Mutations in a nanobody against nucleoside 2-deoxyribosyltransferase

The starting design is a nanobody modelled against a helix and neighboring strands of nucleoside 2-deoxyribosyltransferase from a Caldilineaceae bacterium. All structures and binding effects here are computed, not measured, and may be mistaken.

Target: MPMQNIAICGSMTFIEQMRALCNELEAKGHRVFLPQDDEFDYQMRNAEAQIARKQKYIDDHLTKIRMSDAVLIANYDKHGVAGYIGPNTLMEMAFAYALGKEIWLLHAPGAQACQVEVLGLQPTVLEGFLQHLPNK

Starting nanobody: QVQLQESGGGLVQAGGSLRLSCAASAAILKNYFIGWYRQAPGKERAAAAAATLSGGNIAADSVKGRFTISRDNAKNTVYLQMNSLKPEDTAVYYCAAFHGRRAGGDYWGQGTQVTVSS

Modelled complex:
């Protein structure tokens, strides 16, 4: 596979694993956007502030995806769900779909509320191995 | 018509710094993200960094902490500050304008050469 610009998407719970994915992809010559490590997890702010902050995060992620050729969905297990996909990650998959970007799903999605939506976005499932990306 | 013009490239020693500029119209800066890509000889264009309309500043991991974007709306210019440069940063650098919230035409500059010597 020629060099690809790749946005890694997933819960910040998986930041350690996403950094490992990033290192492996960069070792193969790819360019990677990681999710930002955002320590300011605000709570109990007024609705206007929450909405403005969400808009910024949406724009940031949309920009990463727009600049990329593919998204890699780091859907590790969480909350007793195999291949967990949270609301932000599902939204990013939808951005990639609408923008015509490749969607690479690291693990098959287990039973969860959005499973049908995830599969309907027609991702390429890597079965847990980056070696399953096309073209070594 | 729509024009993006990069400047500020040149030769620099490893460990050094350069600041690239991307001049754009006020209309472009109002509605578009400005991103930077780079292309080494024989390689495909690699994403480096971008500034968003909502104040985001994103960078590919390979340049995070070393490359910083800022914009000066009074001068209609976006800057890419490149610090701690390495020989592998050698490339033609392009600024590009993307409509950040919907699909649309992309605009690209002509590129400026950055060469980092060891």
């Amino acid at each position: 596979m020629p060099m690809q610009n790749i946005a890694i998407c997933g819960s910040m719970t998986f930041i350690e694993q996403m950094r490992a994915l990033c290192n492996e992809l960069e070792a193969k010559g790819h360019r990677v956007f990681l999710p930002q490590d955002d320590e300011f997890d605000y709570q109990m702010r007024n609705a206007e502030a929450q909405i403005a902050r969400k808009q910024k995060y949406i724009d940031d992620h949309l920009t990463k995806i727009r600049m990329s050729d593919a998204v890699l969905i780091a859907n590790y297990d969480k909350h007793g769900v195999a291949g967990y996909i949270g609301p932000n990650t599902l939204m990013e998959m939808a951005f990639a779909y609408a923008l015509g970007k490749e969607i690479w799903l690291l693990h098959a999605p287990g039973a969860q509320a959005c499973q049908v939506e995830v599969l309907g976005l027609q991702p390429t499932v890597l079965e847990g191995f980056l070696q399953h990306l096309p073209n070594k | 018509q729509v024009q993006l013009q990069e400047s500020g490239g040149g030769l620099v020693q490893a460990g050094g710094s350069l600041r690239l500029s991307c001049a754009a119209s006020a209309a472009i800066l109002k509605n578009y993200f400005i991103g930077w890509y780079r292309q080494a000889p024989g390689k495909e264009r690699a994403a480096a960094a971008a500034a968003t309309l909502s104040g985001g500043n994103i960078a590919a991991d390979s340049v995070k902490g070393r490359f910083t974007i800022s914009r000066d709306n009074a001068k209609n210019t976006v800057y890419l500050q490149m610090n701690s440069l390495k020989p592998e940063d050698t490339a033609v650098y392009y600024c590009a304008a993307f409509h950040g919230r919907r699909a649309g035409g992309d605009y690209w500059g002509q590129g400026t050469q950055v060469t980092v010597s060891s």

Numbering is sequential along each chain, not by an antibody scheme. The binder's CDR loops cover the target helix from Lys56 to Met67. Its framework hydrogen-bonds to the target's Asn5 and Val32 and packs against the target's Phe33 and Met67.

The first trial changes the binder's phenylalanine 98 to leucine, in CDR3, where the ring rests against the target's Arg66. The result is a large predicted loss. No reliable pose emerges, so the cause is uncertain, though the ring may matter in these surroundings.

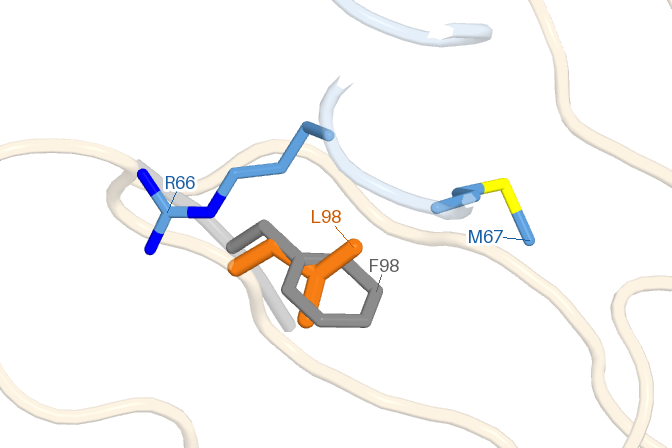
Phenylalanine 98 to leucine, overlaid on the earlier pose, with the old side chain gray, the new one orange and the target's Arg66 and Met67 blue. Here and below, any dashes link polar atoms that lie close in one sampled model; the text follows the consensus of the predictions, so the two can differ.

The second trial pairs isoleucine 58 to valine with glycine 100 to leucine. Ile58, in CDR2, touches the target's Phe33, Asp60, Thr63 and Lys64, while Gly100, in CDR3, grazes its Leu62. Predicted affinity rises, and this becomes the running best. Val58 keeps the target's Asp60 and Lys64, Leu100 packs against its Leu62 and Thr63, and the binder's Phe33 reaches the target's Arg66. Covering nonpolar helix surface plausibly helps, but neither mutation is tested alone.

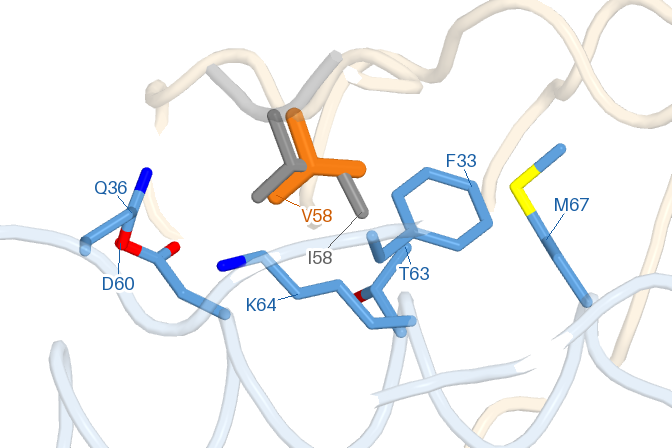
Isoleucine 58 to valine, near the target's Phe33, Asp60, Thr63 and Lys64.

Next come arginine 102 to serine and aspartate 106 to alanine, both in CDR3. In the running best, Arg102 makes a backbone hydrogen bond to the target's Arg66, and Asp106 forms a salt bridge with it. Predicted binding is essentially unchanged, and neither is kept. Ser102 preserves the backbone bond. The salt bridge goes, perhaps offset as the binder's Gly104 bonds to Arg66 and its Ala103 meets the target's Leu99.

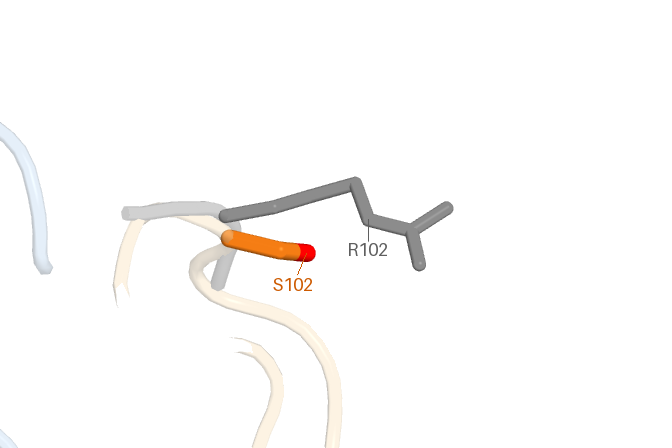
Arginine 102 to serine, with no target residue near enough to draw.

The fourth trial combines serine 54 to methionine with aspartate 106 to tyrosine. Ser54, in CDR2, touches the target's Lys56 and hydrogen-bonds to its Asp59, while Asp106 pairs with its Arg66. By the model, the variant is far less likely to bind. It has no dependable pose, and either larger side chain could be disrupting a polar contact.

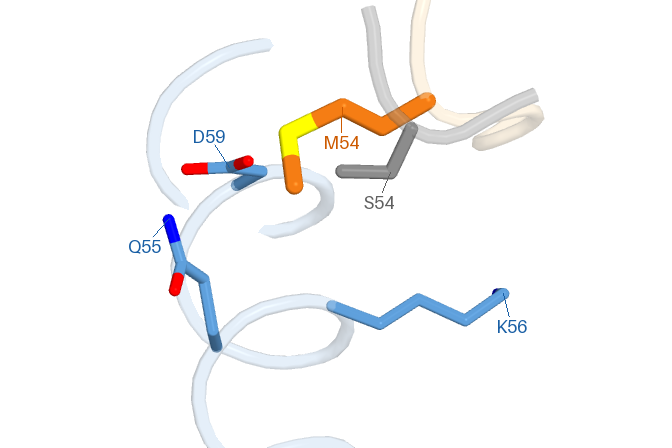
Serine 54 to methionine, overlaid on the earlier pose by the target's Gln55, Lys56 and Asp59.

The fifth trial makes threonine 52 to serine and phenylalanine 98 to leucine. Thr52, in CDR2, hydrogen-bonds to the target's Asp60 and touches its Thr63, and Phe98 lies against its Arg66. Predicted binding is improved, and both join the running best. Ser52 keeps the hydrogen bond but leaves Thr63, and Leu98 still meets Arg66. Leu98 fared badly in the starting design, so its effect seems to depend on the changes at 52, 58 or 100.

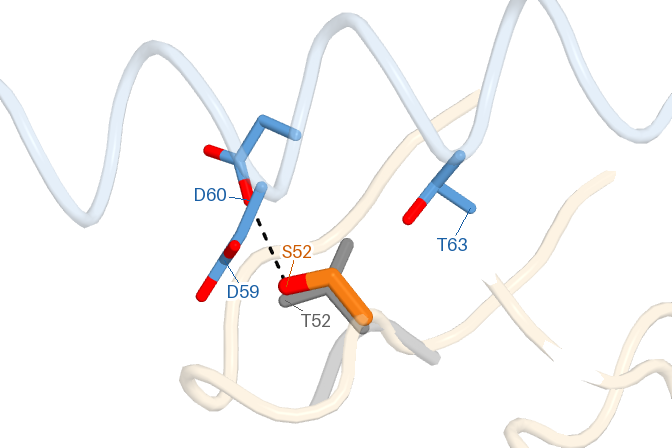
Threonine 52 to serine, beside the target's Asp59, Asp60 and Thr63.

The sixth trial changes glycine 56 to leucine and glycine 104 to arginine. Gly56, in CDR2, skims the target's Lys56 and Asp60, and Gly104, in CDR3, skims its Arg66. Predicted affinity falls sharply. Leu56 packs against both neighbors, but the binder's Ser54 loses its hydrogen bond to the target's Asp59. Arg104 adds little contact and puts a positive charge near Arg66. Either mutation might also strain a loop that relies on glycine's flexibility.

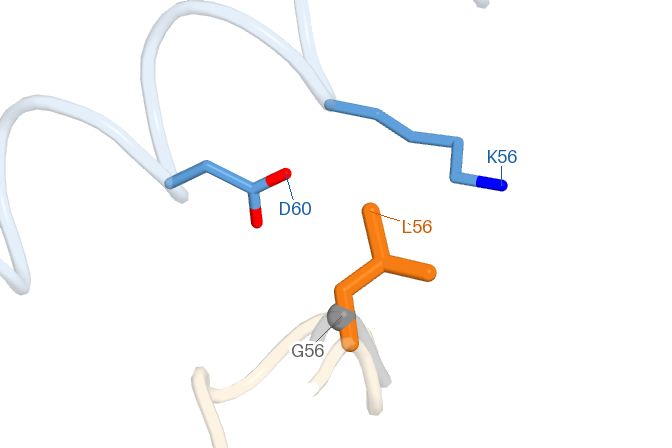
Glycine 56 to leucine, next to the target's Lys56 and Asp60.

Aspartate 106 to leucine follows, alone, replacing the salt-bridge partner of the target's Arg66. The predicted loss is large, and the model cannot place the binder with confidence. Since alanine was tolerated here alongside Ser102, lost charge may not be the whole explanation. Hydrophobic bulk may suit this spot poorly, which would also fit the tyrosine variant.

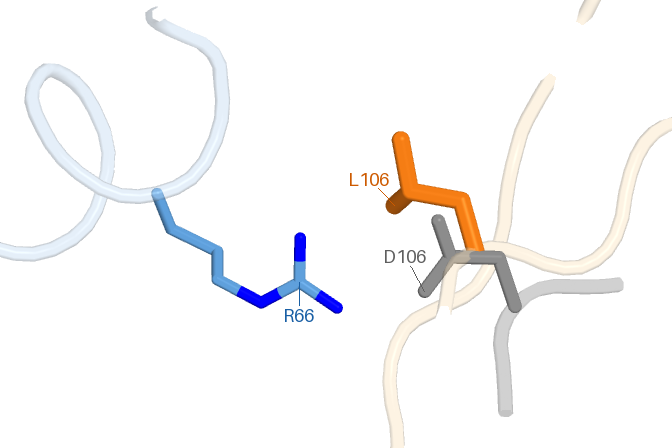
Aspartate 106 to leucine, overlaid on the earlier pose by the target's Arg66.

The eighth trial changes alanine 59 to phenylalanine, at a CDR2 position in marginal contact with the target's Phe33. The design is more likely to bind, by the model, and becomes the running best. The new ring is just as marginal, and the binder's Ser52 packs less against the target's Asp60, so the contacts do not explain the gain.

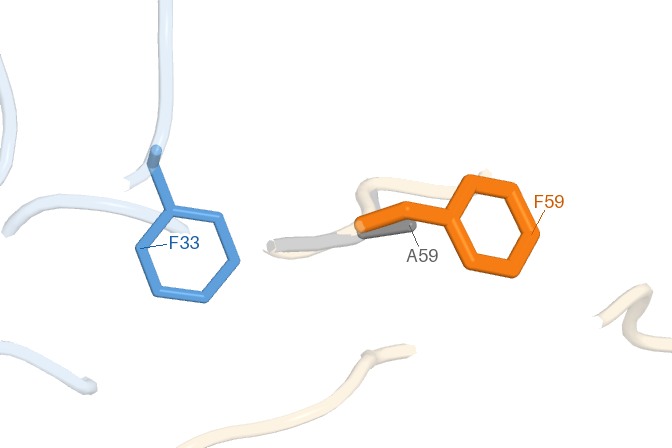
Alanine 59 to phenylalanine, near the target's Phe33.

The ninth trial takes phenylalanine 59 to aspartate and glycine 104 to arginine. The old residues only brush the target's Phe33 and Arg66, respectively. Predicted binding is greatly reduced. The replacements make similarly faint contact. Arg104 has now appeared in two large predicted losses, which suggests repulsion from Arg66, but removing the ring at 59 could equally be responsible.

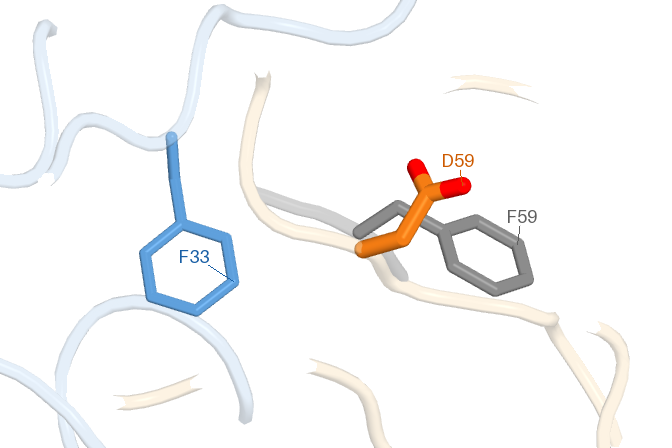
Phenylalanine 59 to aspartate, near the target's Phe33.

In the tenth trial the mutations are asparagine 57 to serine and alanine 103 to proline. Asn57, in CDR2, sits at the fringe of the target's Gln36, and Ala103 at the fringe of its Arg66 and Leu99. Predicted affinity holds about level, and the running best stands. Both new residues stay peripheral, probably explaining the indifference.

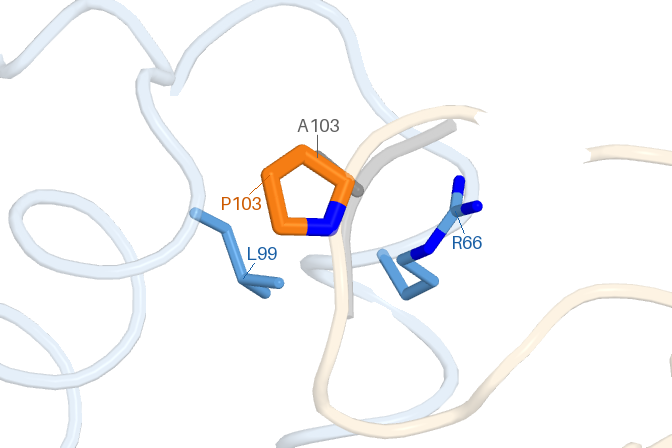
Alanine 103 to proline, with the target's Arg66 and Leu99.

The eleventh trial couples serine 52 to tyrosine with phenylalanine 59 to threonine. Ser52 hydrogen-bonds to the target's Asp60, and Phe59 grazes its Phe33. A large predicted loss follows. Tyr52 keeps that bond and adds one to the backbone of the target's Lys56, but the binder's Ser54 loses its hold on Lys56 and Asp59. The tyrosine may crowd it away, although the change to Thr59, still barely in contact, could contribute.

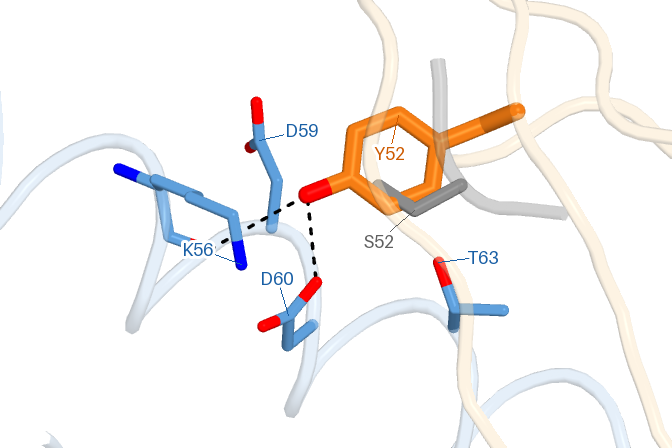
Serine 52 to tyrosine, among the target's Lys56, Asp59, Asp60 and Thr63.

The twelfth trial tests leucine 53 to threonine with alanine 103 to proline. Leu53, in CDR2, has no lasting target contact, and Ala103 lightly touches the target's Arg66 and Leu99. Predicted binding is about the same, so neither is carried forward. Thr53 just reaches the target's Asp59 and Pro103 stays at the edge, suggesting that neither position bears much load.

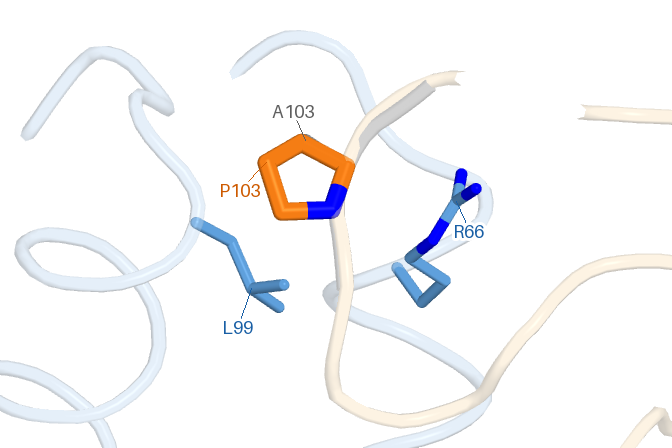
Alanine 103 to proline in this pairing, with the target's Arg66 and Leu99.

Leucine 100 to phenylalanine and arginine 101 to glutamine come next. Leu100 packs against the target's Asp59, Leu62 and Thr63, while Arg101 skirts its Asp59, Leu62 and Leu99. The model finds this variant much less likely to bind and gives no trustworthy pose. The ring may fit poorly, or the positive charge near Asp59 may be missed.

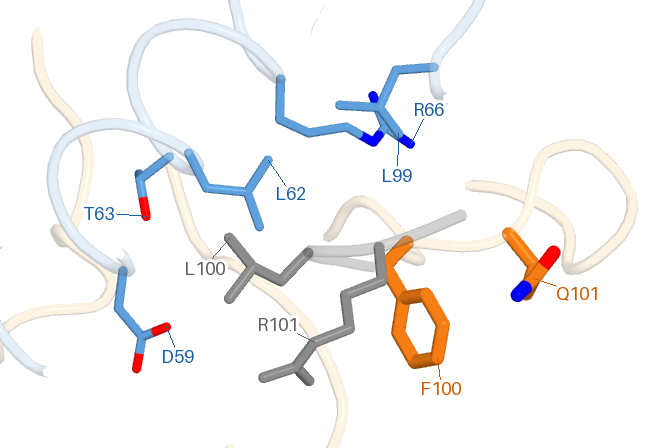
Leucine 100 to phenylalanine and arginine 101 to glutamine, overlaid on the earlier pose by the target's Asp59, Leu62, Thr63 and Leu99.

The fourteenth trial is valine 58 to tryptophan, where the valine lies against the target's Asp60 and Lys64. Predicted affinity falls steeply. Trp58 meets the target's Phe33 and Lys64, but the binder's Asp61 loses its backbone bond to the target's Val32, and its Ser54 switches hydrogen-bond partner from Asp59 to Asp60. The large ring probably pushes its neighbors out of register.

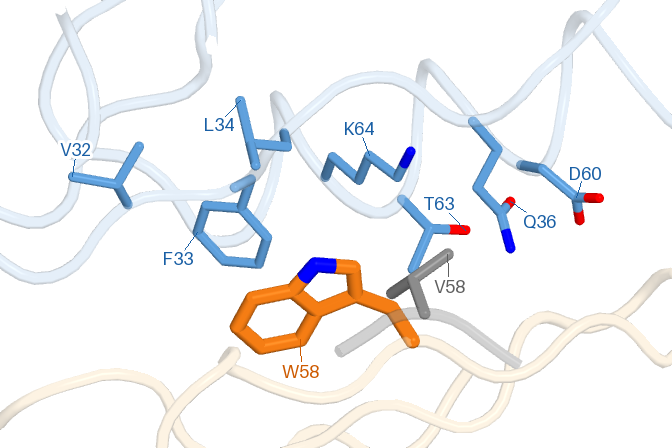
Valine 58 to tryptophan, amid the target's Val32, Phe33, Asp60 and Lys64.

The fifteenth trial changes the binder's phenylalanine 33 to histidine, in CDR1, where the ring spans the target's Thr63, Arg66 and Met67. Predicted binding is strongly reduced. His33 only grazes Thr63, so a smaller, more polar ring seems unable to cover this patch.

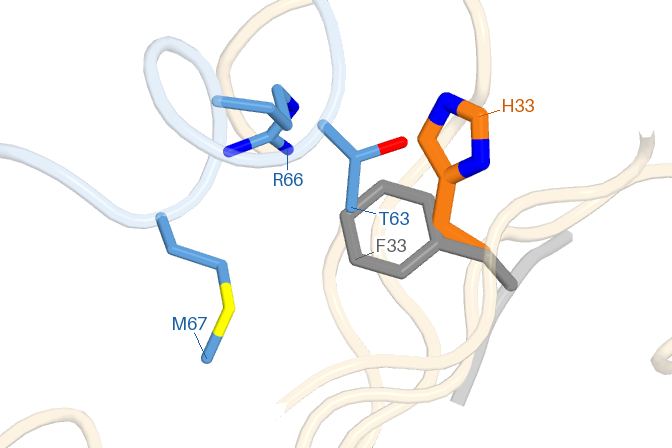
The binder's phenylalanine 33 to histidine, facing the target's Thr63, Arg66 and Met67.

The sixteenth trial combines phenylalanine 33 to leucine with leucine 98 to isoleucine. The binder's Phe33 covers that same patch, and Leu98 touches the target's Arg66. The outcome is a large predicted loss. Ile98 retains Arg66, but Leu33 keeps only Thr63. As with histidine, shorter reach is the likely problem, though Ile98 may share the blame.

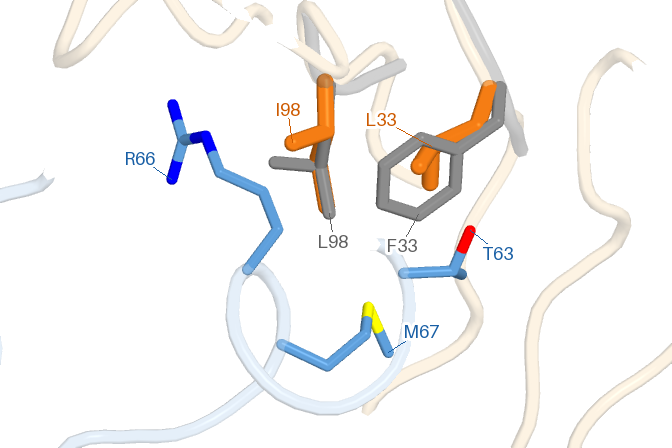
Phenylalanine 33 to leucine and leucine 98 to isoleucine, by the target's Thr63, Arg66 and Met67.

The best design overall comes from the eighth trial and carries Ser52, Val58, Phe59, Leu98 and Leu100. Its modelled interface is confident, and it is predicted to be far more likely to bind than the start.

Final nanobody: QVQLQESGGGLVQAGGSLRLSCAASAAILKNYFIGWYRQAPGKERAAAAAASLSGGNVFADSVKGRFTISRDNAKNTVYLQMNSLKPEDTAVYYCAALHLRRAGGDYWGQGTQVTVSS

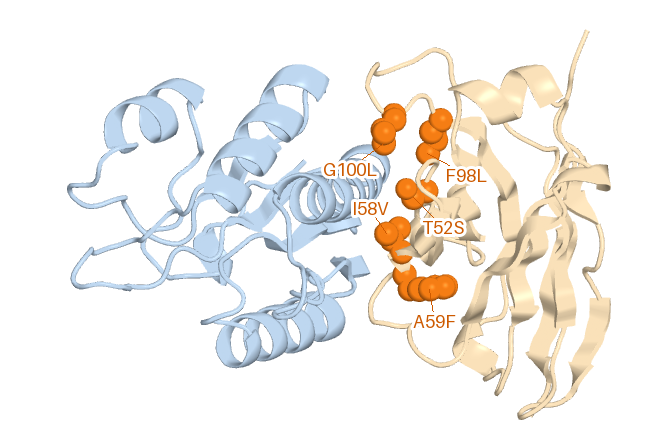
The final complex, with the target pale blue, the binder pale orange and the mutated side chains as orange spheres.

The predictions favor hydrophobic cover of the target's helix, with binder Phe33 across Thr63, Arg66 and Met67, Leu100 on Leu62 and Thr63, and Leu98 on Arg66 when accompanied by the other retained mutations. They favor small hydroxyl side chains at binder positions 52 and 54 for the target's Asp60 and Asp59, a compact aliphatic residue at 58, and, for unclear reasons, phenylalanine at 59. The binder's Asp106 suits the target's Arg66, and the framework's bonds to the target's Asn5 and Val32 remain in the best design. Binder positions 53, 57, 102 and 103 appear tolerant. The predictions argue against a smaller residue at binder position 33, tryptophan at 58 and hydrophobic bulk at 106. Less certainly, because these were tried only in pairs, they disfavor large side chains at 52, 54 and 56, phenylalanine at 100 and arginine at 104.